# Shaping a minibinder against a DUF4440 protein

The binder covers a patchwork of surfaces on its target, a DUF4440 domain-containing protein from Burkholderiales: neighboring β-strands, a largely hydrophobic N-terminal helix with the loop that follows it, and the side of another helix.

Target sequence: MFKKWMHLCAAVICSMSIAHGAAAAPDEERVAEQVEQLRAAMLHPGDRAALDRLALDELSYGHSNGKVQDKAEFIGALVSGASDFTSIALSDQSVKISGDTAVVRHTLVAVTNDSGKPGNVSLKILMVWKKDSGHWRLLARQAVRFNA

The starting design is a three-helix minibinder of 67 residues: QEQEPFTKARAELFAKAVREQAKRKGPEGKEYAKKVLDELYQSLKEAIEKDPDAREAFELFLKLLLQ

The predicted pose of the binder on its target:
């Protein structure tokens, strides 16, 4: 079974038709890259230094249930496994630049294992990023749950 | 809420997201798609083995990547 799925997965990727996207403006592309780095860092929070660099000290991180975390609480929950993402996929992403501020929206779907309890979540995300000393860093994030 | 099952609707959202992100990555899109697919499978492998509905949803995900 596992070997069959690995072979099928390889065949699926080889047969995918993937078109090249148009190059974004430098800031939109830079913000999108930081969003991807945040996705990766949330999947592998053992490197807390990466999470620390991606967020401003003023971070306000809102969950779909109304809970709001500051930066230390956000990083702590990921490092401890109280929040544990095992897969994250993002779609419908938009990036809008206004000076040193960027507004990002996307749909997030994830597989989770919060405190060792398997789960799945589907969210509409708003993010605010700020350009700080030449680097785009996360200032605010709010999630709203939706049912598929 | 955090313990919702892996459903066909979520499989559709994952497939859409993988295809969109692969498109955005341009030449690196195929490697990106492979990485996310492997991550998703490893996340779900126990559920796939134990729950026929999760297995069916994951099979739908794979089918949608082929189109």

All structures and binding effects here are computed predictions, not laboratory measurements. Each design adds substitutions to the parent sequence, the best binder so far, and is compared with it.

## 1. A9E, F14Y and Q42E

In the binder's first helix, Ala9 rests against target Ala148, and Phe14 lies across target Ser87, Ala89 and Val109 through Val111. Gln42, in the second helix, has no lasting contact.

The design comes out ahead in the prediction and becomes the parent sequence. Tyr14 keeps a ring against target Ala89 and Val109 while hydrogen bonding to Ser87 and the Val111 backbone. Glu9 still touches target Ala148, and Glu42 stays free. Tyrosine is the likeliest contributor, though this design cannot isolate it.

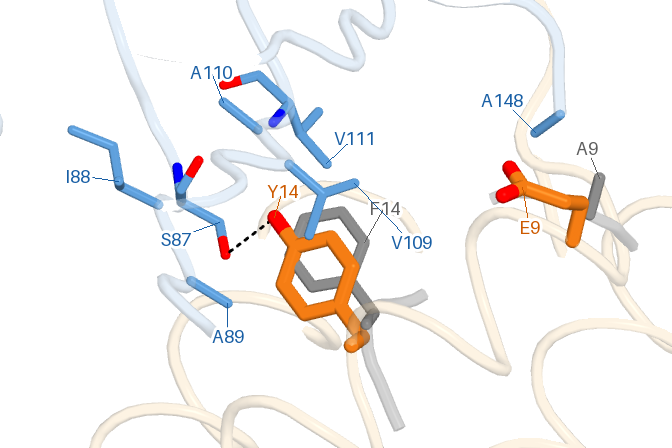
F14Y and A9E near target Ser87, Val111 and Ala148, with old side chains gray, new ones orange and target residues blue. These views use one predicted model apiece and draw its polar contacts as dashes; some don't hold up in repeat predictions, and the text doesn't count them.

## 2. K23N, K35R and D38E

Binder Lys23, in the first helix, leans on target Gly21. Lys35 and Asp38, in the second, have no steady partners.

Predicted binding is stronger, and all three substitutions carry forward. Asn23 hydrogen bonds to the backbone of target Ala19, suggesting that a short amide suits this loop. Arg35 sits near the like-charged target Arg39, and Glu38 remains unengaged.

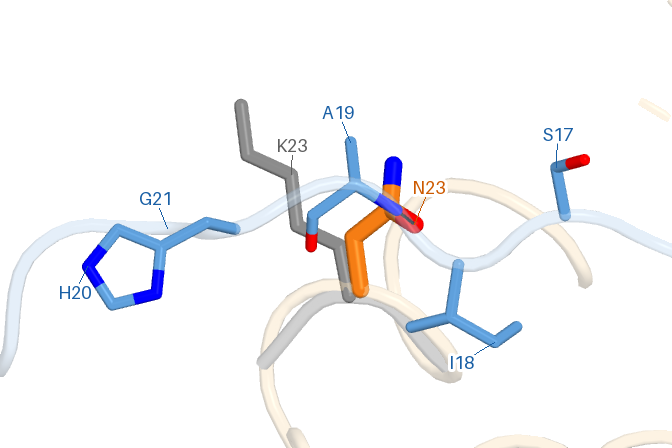
K23N beside the target loop from Ser17 to Gly21.

## 3. K16P, A33S and F58R

These span all three binder helices. Lys16 forms a salt bridge with target Asp92, Ala33 touches target Met16, and Phe58 nestles against target Trp5 and Cys9.

The design falls far behind in the prediction and is dropped. No reliable binding pose emerges. Proline may disrupt the first helix, and arginine puts charge on a hydrophobic patch, but their effects cannot be separated.

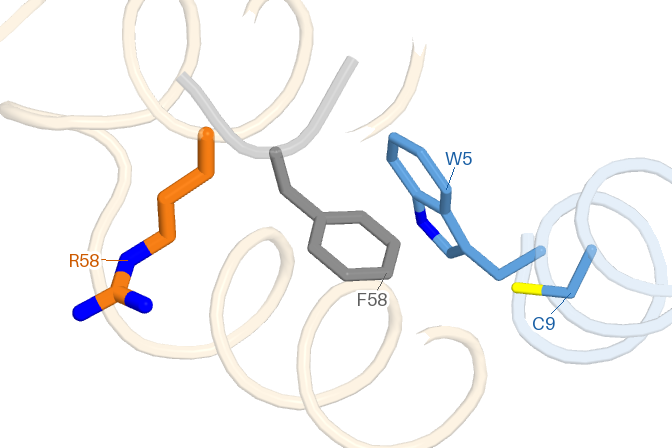
F58R laid onto the parent's pose, near target Trp5 and Cys9.

## 4. K25R

Lys25, at the end of the binder's first helix, only grazes target Glu36.

This substitution is predicted to boost binding and is kept. Arg25 forms a salt bridge with target Glu36, and binder Tyr32 now hydrogen bonds to the same residue. Arginine's longer reach and broad charged tip probably make the difference.

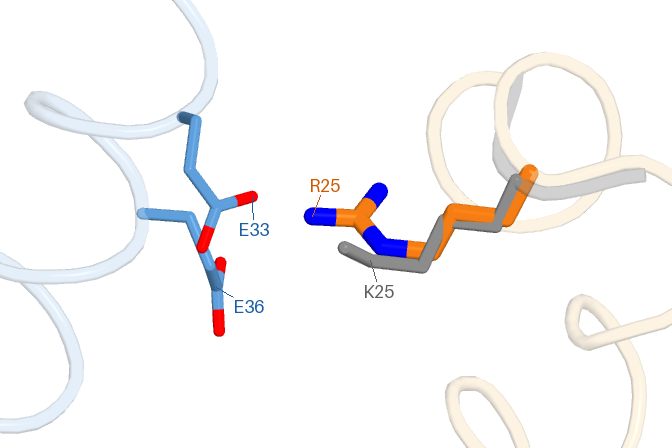
K25R near target Glu33 and Glu36.

## 5. R10N, A33W and K45Y

Binder Arg10, in the first helix, lies against target Val109 and Asn120 and hydrogen bonds to Ser122. In the second helix, Ala33 meets target Met16 and Lys45 meets target Phe2.

Predicted binding is weaker, so the parent stays. Asn10 keeps only target Val109, Trp33 remains against Met16, and Tyr45 leaves Phe2. Binder Arg19 and Asn23 also release the target loop. Any of these changes could contribute.

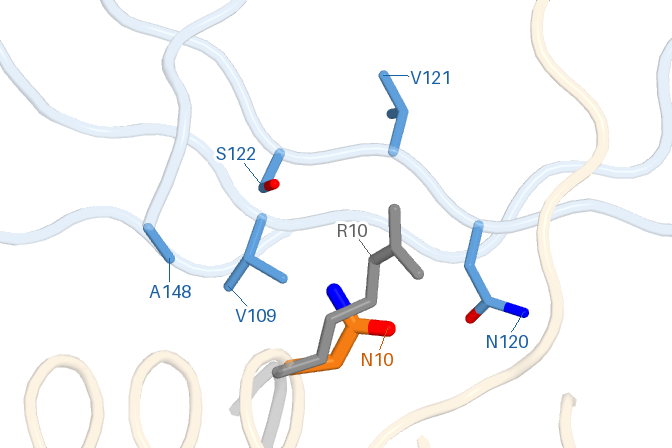
R10N near target Val109, Asn120 and Ser122.

## 6. Y14F

This reversion removes the hydroxyl through which binder Tyr14 bonds to target Ser87 and the Val111 backbone.

The design comes out behind in the prediction, and tyrosine stays. Phe14 covers the same strands but cannot hydrogen bond to them. With nothing else substituted, this is good evidence that the hydroxyl matters.

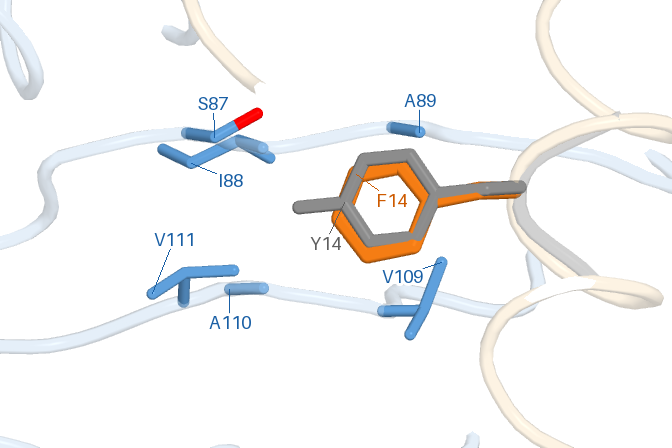
Y14F over target Ser87, Ala89, Val109 and Val111.

## 7. N23M, P27H and I48V

Binder Asn23 bonds to the target's Ala19 backbone, Pro27 in the following loop brushes target His20, and Ile48 in the second helix contacts target Trp5.

Together these are predicted to diminish binding sharply, and none is kept. Met23 touches target Ala19 and His20 without a hydrogen bond, His27 gains a backbone bond to His20, and Val48 still reaches Trp5. Binder Lys30 loses its hold on target Met16 and Ile18, so a disturbed fit along the loop may be responsible.

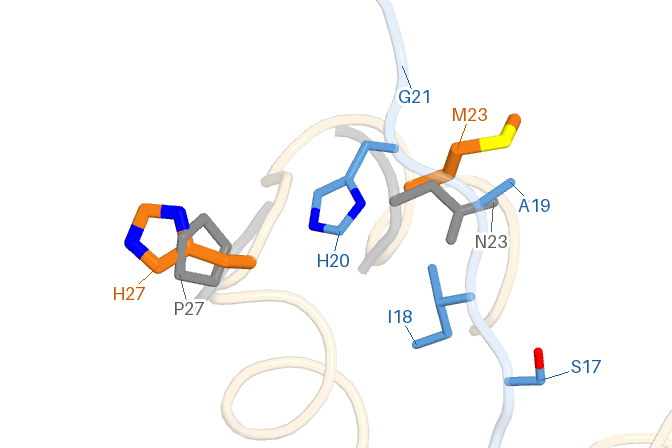
N23M and P27H beside target Ala19 and His20.

## 8. E4D, R19A and K30R

Glu4, in the binder's opening loop, contacts target Asn120. Arg19 in the first helix bonds to the target's Ser17 backbone, and Lys30 in the second to the backbone of Cys14 and Met16.

The parent holds its place, as predicted binding is weaker. Asp4 preserves the backbone bonds but loses packing, Ala19 of the binder reaches nothing, and Arg30 gains target Ile13 while leaving Ile18. The losses plausibly outweigh that gain.

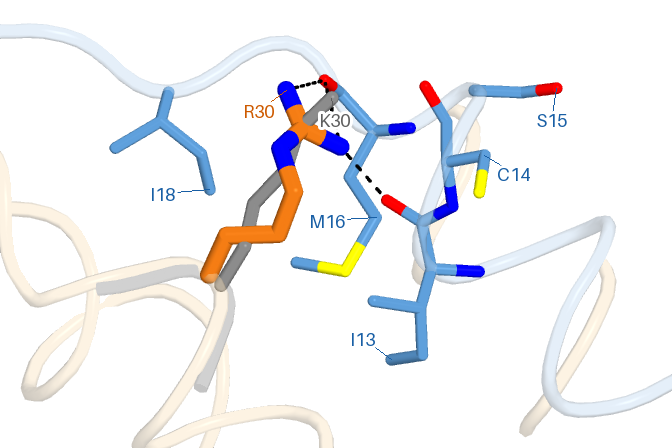
K30R near target Ile13, Cys14, Met16 and Ile18.

## 9. E39D, E59V and L65E

Binder Glu39, in the second helix, forms a salt bridge with target Arg39. In the third helix, Glu59 touches target Trp5, and Leu65 touches target Val12 and Met16.

Predicted binding is about the same, and the parent stays. Val59 and Glu65 retain those contacts. Asp39 loses the salt bridge but keeps a negative charge in the area, which may be enough.

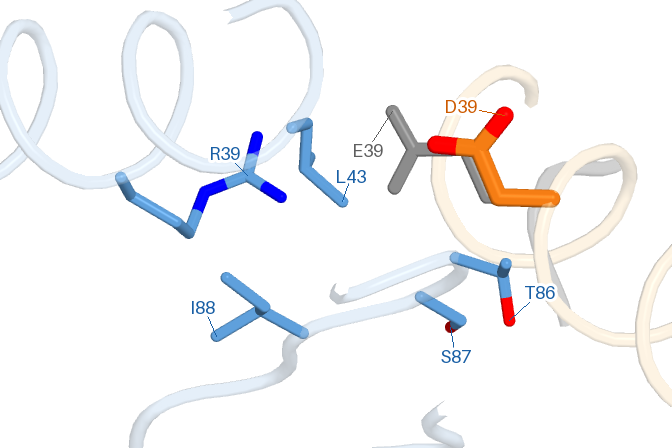
E39D near target Arg39 and Ser87.

## 10. N23F, R24A and L65M

Binder Asn23 holds target Ala19, its neighbor Arg24 skims target Ala32, and Leu65 spans target Val12 and Met16.

The design lands behind in the prediction and is set aside. Phe23 spreads over target Ala19 through Gly21, trading the Ala19 hydrogen bond for a backbone bond to Gly21. Ala24 makes no steady contact, and Met65 loses target Val12. Binder Arg19 and Lys30 also give up loop contacts, which the larger ring may not make up for.

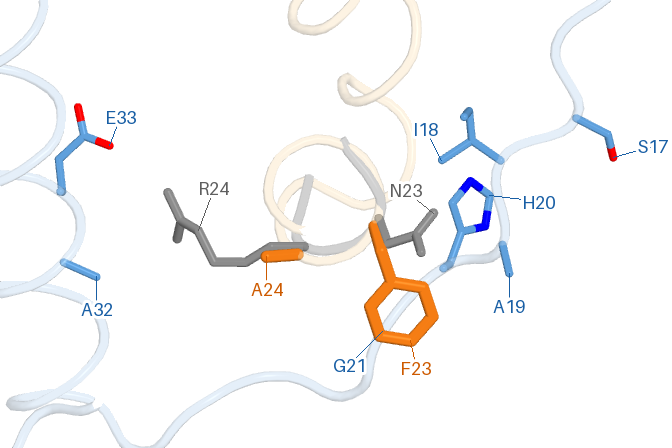
N23F and R24A near target Ala19, His20, Gly21 and Ala32.

## 11. P5V and R10N

Pro5, in the binder's opening loop, lightly touches target Asn120. Arg10 contacts target Val109, Asn120 and Ser122.

The pair is predicted to boost binding and joins the parent sequence. Asn10 stays against target Val109 and Asn120, now hydrogen bonding to Asn120 instead of Ser122. Val5 only skims the nearby surface. R10N lacked this bond in design 5, so its value seems to depend on the accompanying substitutions.

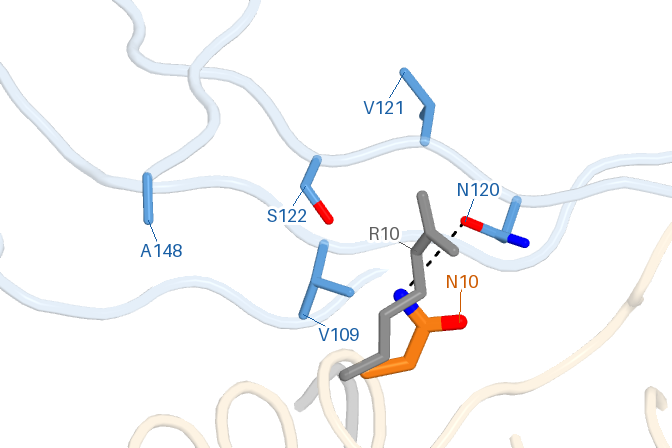
R10N beside target Val109, Asn120 and Ser122.

## 12. E39M

Binder Glu39 pairs with target Arg39 and now also rests on target Leu43.

Predicted binding is much weaker, and glutamate stays. The pose shifts: Met39 settles on target Thr86 and Val111, while binder Glu4 and Asn10 lose contacts with target Asn120. Since aspartate was tolerated, negative charge here probably helps position the binder.

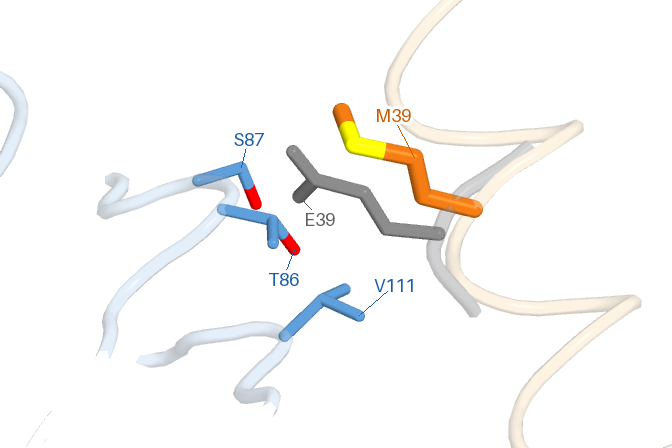
E39M near target Thr86, Ser87 and Val111, with the old binder laid onto the new pose.

## 13. N23K, I48V and E49K

Binder Asn23 bonds to target Ala19, while Ile48 and Glu49 in the second helix touch target Trp5 and Met1, respectively.

This combination comes out behind in the prediction and is discarded. None of the new residues holds a steady contact, and binder Arg25 and Tyr32 lose their bonds to target Glu36. The cost is probably shared among these sites.

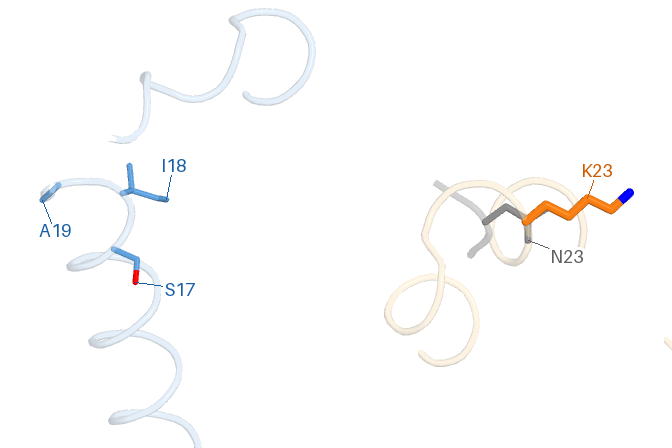
N23K near target Ser17, Ile18 and Ala19.

## 14. E39N and L65K

Binder Glu39 faces target Arg39 and Leu43, and Leu65 covers target Val12 and Met16.

The substitutions are predicted to diminish binding greatly, leaving the parent in place. No dependable pose is found. Asparagine resembles the tolerated aspartate but is neutral, again pointing to charge, although placing Lys65 against hydrophobic residues could also be costly.

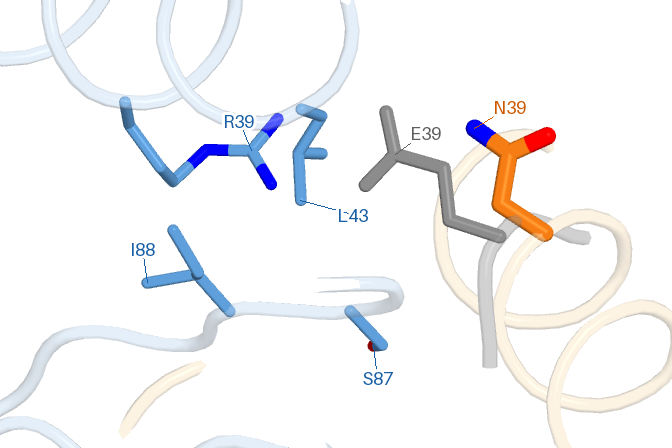
E39N laid onto the parent's pose, near target Arg39 and Leu43.

## 15. G26Q

Gly26, between the binder's first two helices, makes glancing contact with target Ile18 and His20.

The prediction is essentially level, so glycine remains. Gln26 rests on target Ile18 and bonds to its backbone, but binder Arg35 loses a salt bridge it has picked up with target Glu36. Gain and loss may cancel.

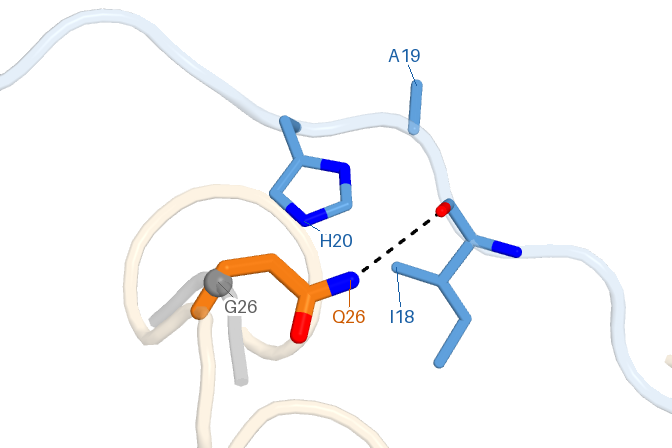
G26Q beside target Ile18 and His20.

## 16. E49D

Binder Glu49, in the second helix, touches target Met1.

Predicted binding hardly changes, and the parent is retained. The shorter Asp49 leaves target Met1 and only brushes Trp5, suggesting that the Met1 contact adds little.

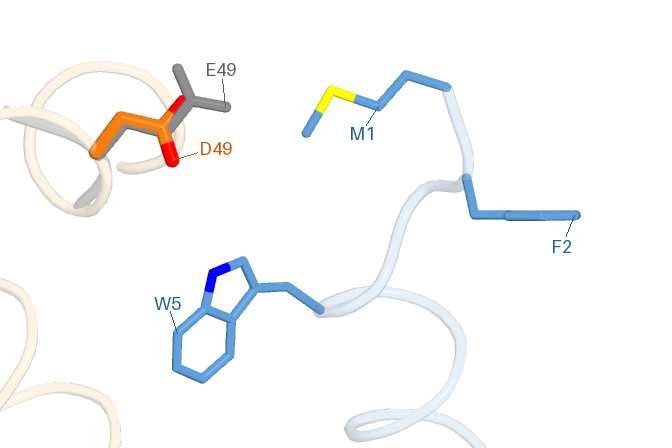
E49D near target Met1, Phe2 and Trp5.

## What this target wants from a binder

Design 11 is the best overall, with a confidently modelled interface and much stronger predicted binding than the start. It carries P5V, A9E, R10N, F14Y, K23N, K25R, K35R, D38E and Q42E.

Its sequence: QEQEVFTKENAELYAKAVREQANRRGPEGKEYAKRVLEELYESLKEAIEKDPDAREAFELFLKLLLQ

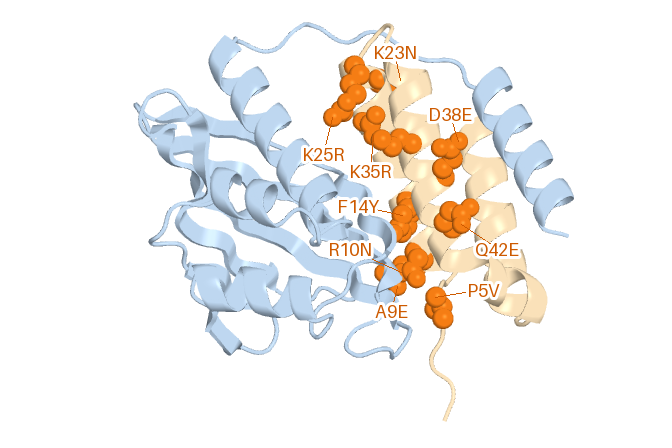
The final complex, with the target pale blue, the binder pale orange and side chains that differ from the start as orange spheres.

The predictions most clearly favor three binder features: tyrosine at 14 to pack and hydrogen bond on the target's strands, arginine at 25 to reach target Glu36, and an acidic residue at 39 near target Arg39.

With less certainty, because they changed only in combinations, they favor Asn10 alongside Val5, and Asn23, Arg19 and Lys30 as hydrogen-bond donors to the target's backbone from Cys14 to Ala19. Binder Ile48, Phe58 and Leu62 supply hydrophobic cover for the target's N-terminal helix.

The predictions argue against removing the hydroxyl at 14 or the charge at 39. More tentatively, they disfavor long or bulky residues at 23, proline within the first helix and charge at 58. An added contact, as at 26, need not improve predicted binding.